User: The target is a transcriptional regulator from Liquorilactobacillus hordei.

Target sequence: MKKSTVRKVEDILRDYPKIDRYIEKLEQKARYAAETTTITIDENKALNAFKKQRDVIDDCLNECSKDTEKIIKELYFKRYPQFTLNGIVENHIVSVGHNKAYQLRNNFIEDVAKGMGLYDL

Starting nanobody, numbered sequentially: QVQLQESGGGLVQAGGSLKLSCTASGLTRRIKSMGWFRQIARKKREFVASIHVFVDTTNYLDSVKGRFIISRDDAKNTLYLQMNSLKPEDTAVYYCAAVLRSLYTVTESQVDYWGQGTQVTVSS

Predicted structure:
Amino acid sequence: MKKSTVRKVEDILRDYPKIDRYIEKLEQKARYAAETTTITIDENKALNAFKKQRDVIDDCLNECSKDTEKIIKELYFKRYPQFTLNGIVENHIVSVGHNKAYQLRNNFIEDVAKGMGLYDL
Amino acid sequence: QVQLQESGGGLVQAGGSLKLSCTASGLTRRIKSMGWFRQIARKKREFVASIHVFVDTTNYLDSVKGRFIISRDDAKNTLYLQMNSLKPEDTAVYYCAAVLRSLYTVTESQVDYWGQGTQVTVSS
């Protein structure tokens, strides 16, 4: 998988903590637009994109191992991560070794890329 | 197929504290947000506090902000509500709630699973 695709998925994962707020803001605007007409085509596209990102990540979290959840939470869902991936392994946050931890993270990133239609051939 | 079990309710004097607990069991893997609602007599259930399961996001009803602290123990699948500086108007049945979608503001109709409720009574 291209490094640019990996970085794009990592940015999507870092946005996950805020995505519910983005969706709520656009949904509130859509409700308010009943007084002023309708929301724009661009605003509808943004709302649908955020819902897709949320749903893909939630589905991937439903299907992954508990150790994968801990890795993704620490690396991408915290504003201030306490540990690197190596730190997660060395502090026994997960029950797997270094090589397996990298595999779990990379597999999760790949699964999100596939769900988002970003997986390169 | 999620079961929520509350505990920790009771009678307390105004200015006192209580800590509510809610243990989730069953197919808990899909839960994305948890929270507390309360029902003051003859009113609809109102939102009190929420926490996202995976991220550092909490939300509070304005009237409890600074007095109530929501937290979660992931290892025990247990949600907590530390209620400090309690007032008689906090008297209600408190309900644990679980939501299968990542939501910032949770409405009653968006809740997927409810607990049975625990009574909190704050005497003057």

All structures and binding outcomes here come from computation, not measurement.

In the first round, what do the binder substitutions L103D and Y104F do?

Advisor: In CDR3, L103 only grazes target D20 and R54, while Y104 rests on D20 and R21. Computed binding drops sharply, and the starting sequence remains the working design. No reliable pose emerges. An aspartate might be repelled by target D20, but the lost tyrosine hydroxyl could also matter.

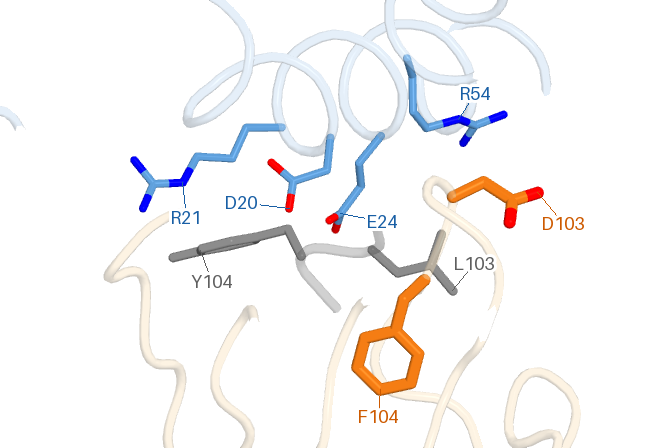
L103D and Y104F are overlaid on the starting pose near target D20, R21, E24 and R54, with old side chains gray, new ones orange and target residues blue. Here and below, any dashes link polar atoms that lie close in one sampled model; the text goes by what most predictions agree on, which may be fewer bonds.

User: What about V55Y?

Advisor: V55, in CDR2, sits against target Y16, P17 and F77. The variant ranks lower and is set aside. Its position on the target is uncertain, though tyrosine is plausibly too bulky for the space among those rings.

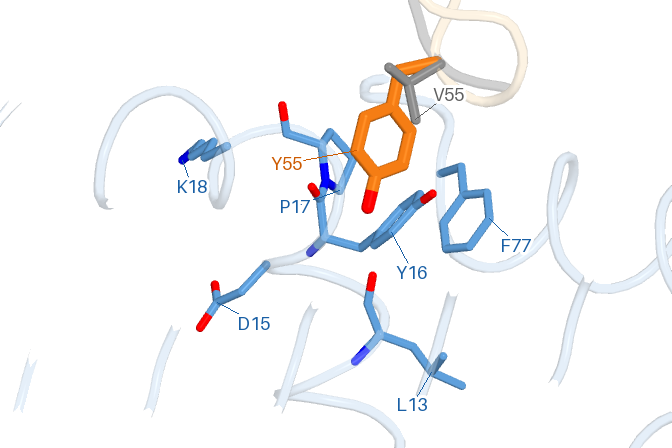
V55Y is overlaid on the starting pose beside target Y16, P17 and F77.

User: How do K32Q and L103H fare together?

Advisor: K32, in CDR1, lies against target D58 and hydrogen-bonds to N62, while L103 has only its light contacts. The ranking holds about steady, so neither is kept. Q32 reproduces the lysine's contacts, suggesting that the positive charge is dispensable, and H103 just brushes target D20. Binder S102 trades its hydrogen bond to Y16 for one to D20, and binder R30 loses touch with N62 and E63.

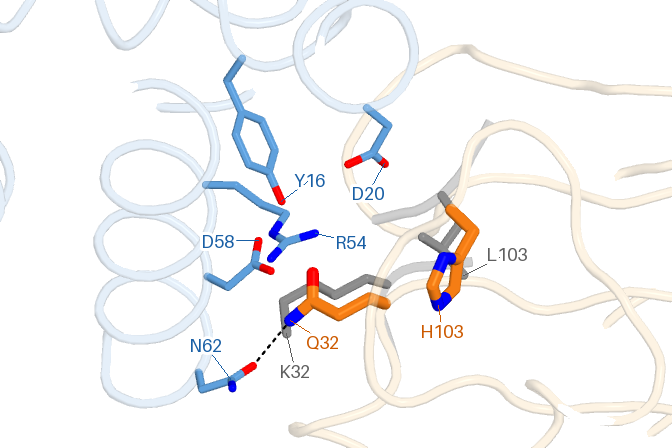
K32Q and L103H are shown with target Y16, D20, R54, D58 and N62.

User: And K32F with T105V?

Advisor: These replace the lysine at target D58 and N62, and a CDR3 threonine that hydrogen-bonds to target E24. Computed binding goes up, and both enter the working design. F32 lies on D58 and L61, while V105 makes no lasting contact. Binder R30 also takes over from R29, bonding to the backbone of target L61 and C64 and pairing with E69 instead of E63. The ring's nonpolar contact with L61 may help, though neither substitution is seen alone.

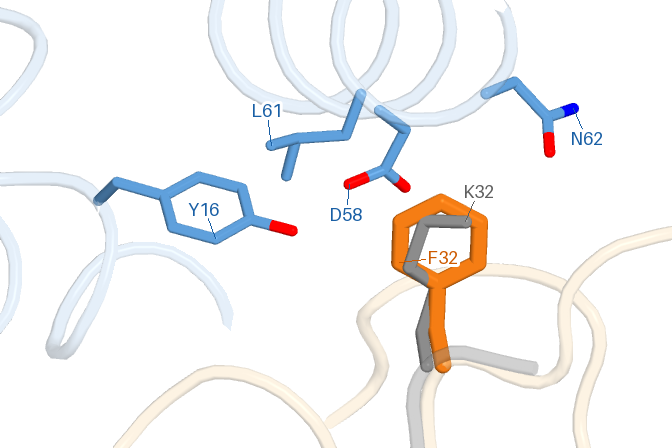
K32F is shown with target Y16, D58, L61 and N62.

User: What happens with V55T?

Advisor: The valine touches target Y16, P17 and F77. Computed binding is essentially unchanged, and the working design stays as it is. Threonine has nearly the same shape and keeps those contacts, so size may matter more here than polarity. Nearby, binder H52 gains a hydrogen bond to Y16, while some CDR3 packing is lost.

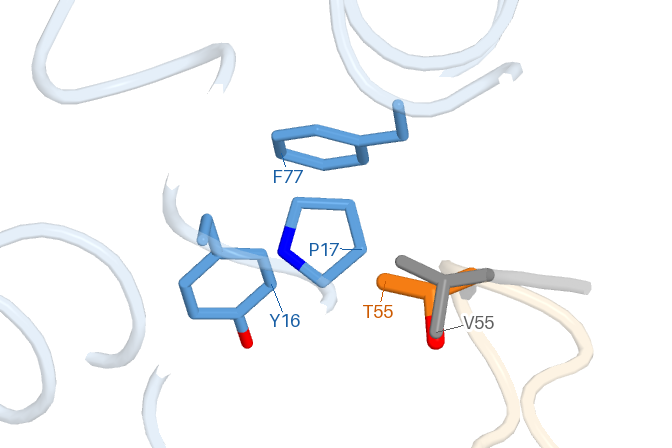
V55T is shown among target Y16, P17 and F77.

User: Suppose V55T is paired with R30S?

Advisor: V55 has the same neighbors. R30, in CDR1, bonds to the backbone of target L61 and C64, leans on L61 and N62, and forms a salt bridge with E69. This pair ranks far lower and is discarded. The pose shifts and S30 scarcely reaches N62, although binder R29 picks up the L61 backbone. Since V55T alone is neutral, losing the arginine's reach and charge is the likely cause.

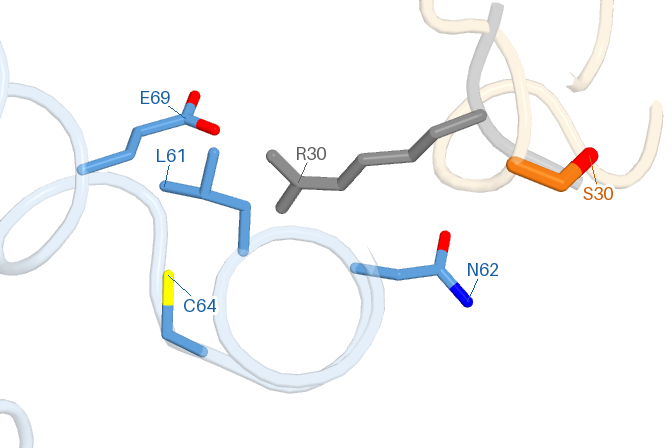
R30S is shown with target L61, N62, C64 and E69.

User: What about V55T with L103G?

Advisor: V55 rests on its trio of target rings, and L103 still only skims target D20 and R54. The result ranks higher and becomes the working design. T55 keeps the packing, and the G103 backbone hydrogen-bonds to D20. Binder H52 bonds to Y16, the binder V53 backbone bonds to K73, and F32 reaches N62. Binder R101 also leaves the like-charged target R54.

Given the neutral result for V55T alone, glycine probably drives the gain, perhaps by letting the loop bend toward D20.

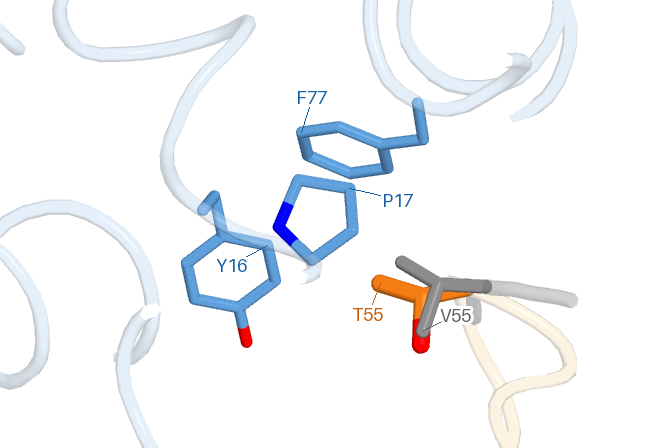
V55T is shown against target Y16, P17 and F77.

User: How does the design respond to H52F and T57E?

Advisor: In CDR2, H52 both packs against and hydrogen-bonds to target Y16, while T57 lightly touches P17. Computed binding falls steeply, so neither is retained. F52 still meets Y16 but cannot make the hydrogen bond, and E57 forms a salt bridge with target R21. Binder R30 and F32 lose their packing on N62, and T55 loses Y16. The new charge pair evidently cannot offset the losses, but either substitution could be responsible.

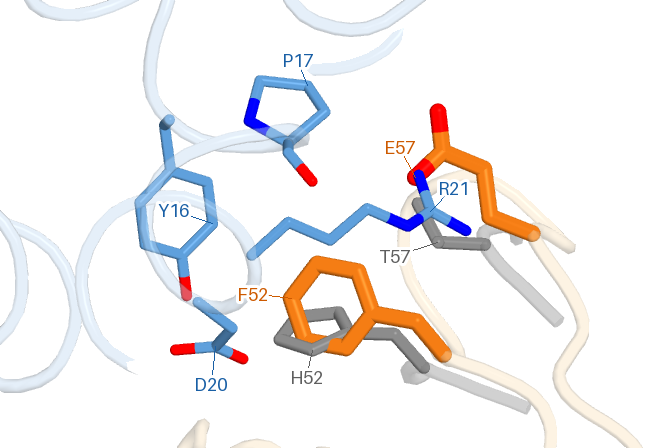
H52F and T57E are shown with target Y16, P17, D20 and R21.

User: What does R30Y do?

Advisor: R30 holds the backbone of target L61 and C64, touches N62 and pairs with E69. With tyrosine there, the design ranks far lower, and arginine stays. Y30 keeps only the N62 contact, and a new salt bridge from binder D56 to target K73 does not rescue it. This single substitution suggests that bulk cannot replace arginine's charge and hydrogen-bond donors.

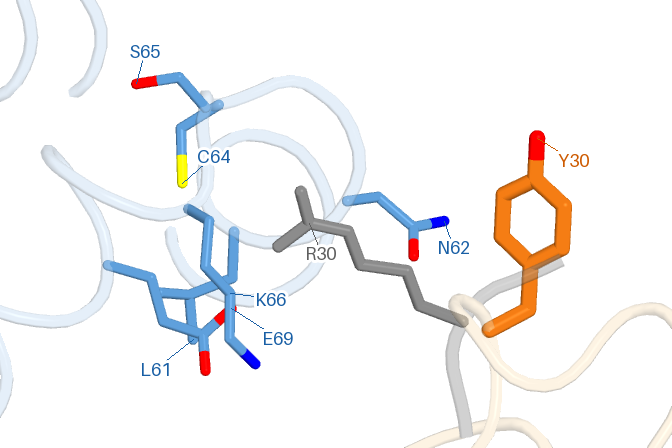
R30Y is shown with target L61, N62, C64 and E69.

User: And R30S together with Y104E?

Advisor: Alongside that same arginine, this replaces a tyrosine now resting on target R21 and E24. Computed binding goes down, and the working design is unchanged. S30 contacts only N62, bonding to it through its own backbone. E104 puts a negative charge beside E24, and binder R101 loses a salt bridge with target D58. Both substitutions could hurt, and the contacts do not explain why the drop is milder than in the earlier R30S round.

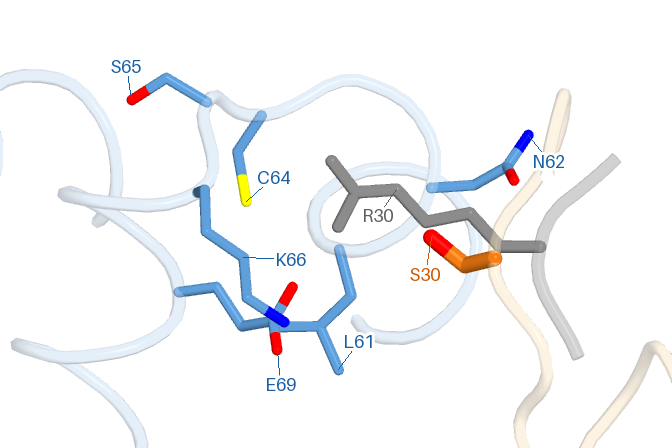
R30S is shown near target L61, N62, C64 and E69.

User: What comes of R30M with S102Y?

Advisor: R30 has its hold around target E69. S102, in CDR3, hydrogen-bonds to target Y16 and D58 and sits against R54. The variant ranks much lower and is not kept. It has no dependable pose to inspect. Methionine lacks arginine's polar tip, and tyrosine may crowd the serine's site, so either could account for the fall.

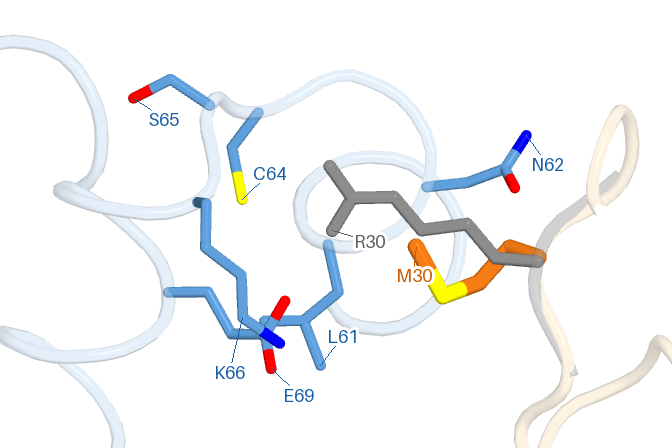
R30M is overlaid on the working design's pose near target L61, N62, C64 and E69.

User: How about F32S and G103S?

Advisor: F32 covers target D58, L61 and N62, and the G103 backbone bonds to target D20. There is a large drop in computed binding, so both original residues stay. The prediction settles on no clear pose. Serine may leave a gap at 32 or restrict the loop at 103, and the effects cannot be separated.

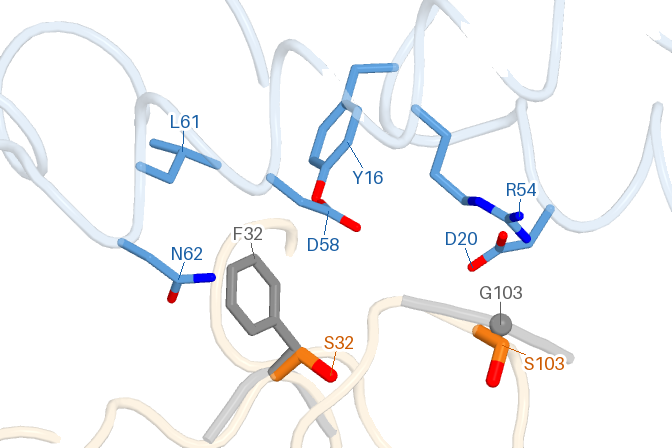
F32S and G103S are shown with target D20, D58, L61 and N62.

User: What is the effect of F32Q with F54Y?

Advisor: F32 spans the same patch, and F54, in CDR2, nestles against target L61, E69 and F77. The pair ranks far lower and is dropped. Again the pose is unreliable. Glutamine was tolerated at 32 earlier, but as a replacement for lysine in a different background. Here, losing the ring or forcing a hydroxyl into the site of binder F54 could each be costly.

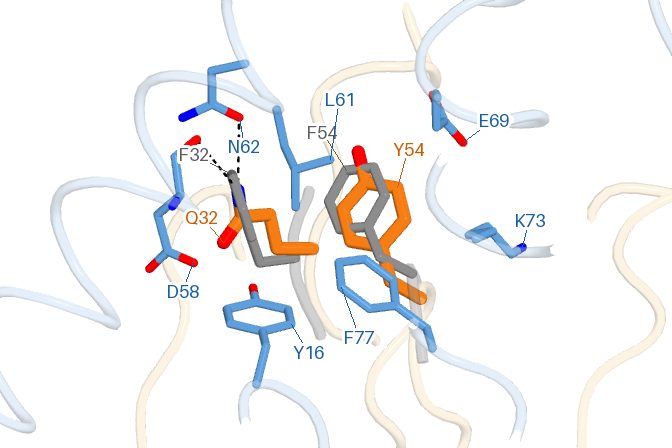
F32Q and F54Y are shown with target D58, L61, N62, E69 and F77.

User: What does S33L do?

Advisor: S33, in CDR1, has no persistent contact with the target. Computed binding rises, and L33 joins the working design. The leucine has no steady contact either, while binder V53 loses its bond to K73 and binder R101 lets go of D58. The contacts do not explain the gain, although leucine might support the loops from within the nanobody.

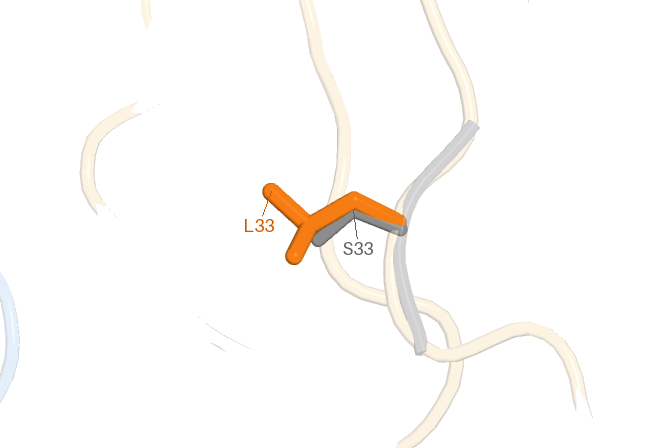
S33L is shown with no target residue close enough to draw.

User: And F54I?

Advisor: The binder's F54 ring lies against target L61, E69 and F77. Computed binding goes down sharply, so phenylalanine stays. I54 touches the same residues and adds a backbone hydrogen bond to K73, which also pairs with binder D56. However, binder R30 loses its bond to the C64 backbone. A branched side chain probably fills this site less well than a flat ring, even with the same neighbors.

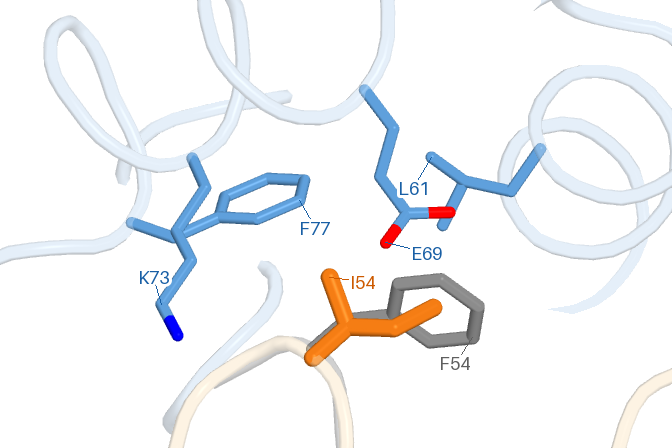
F54I is shown with target L61, E69, K73 and F77.

User: Which design is best overall, and what does this target want?

Advisor: The best carries K32F, S33L, V55T, L103G and T105V. It ranks far higher than the start, with a confidently predicted interface.

Its sequence: QVQLQESGGGLVQAGGSLKLSCTASGLTRRIFLMGWFRQIARKKREFVASIHVFTDTTNYLDSVKGRFIISRDDAKNTLYLQMNSLKPEDTAVYYCAAVLRSGYVVTESQVDYWGQGTQVTVSS

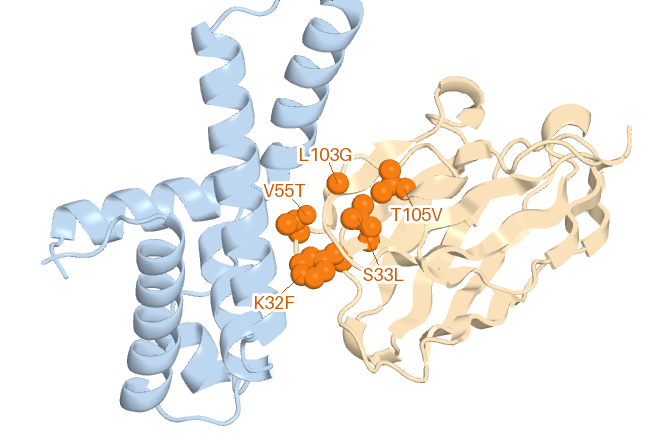
The final complex shows the target in pale blue, the binder in pale orange and the side chains that differ from the start as orange spheres.

The predictions favor arginine at binder position 30, reaching target E69 and the backbone of L61 and C64, since every variant replacing it ranks lower. They favor phenylalanine at 54 against L61, E69 and F77, and a compact valine or threonine at 55 among Y16, P17 and F77. Leucine is preferred to serine at 33, apparently for an indirect reason.

Paired substitutions give less certain support for phenylalanine at 32 over target D58, L61 and N62, and for glycine at 103, whose backbone meets D20. The same goes for binder H52 and S102, which hydrogen-bond to Y16, with the serine also holding D58.

The predictions argue against bulk at 55, against isoleucine at 54 and, more tentatively, against acidic residues at 103 or 104, near target D20 and E24. An added salt bridge at the edge does not make up for weakening the central contacts in these models.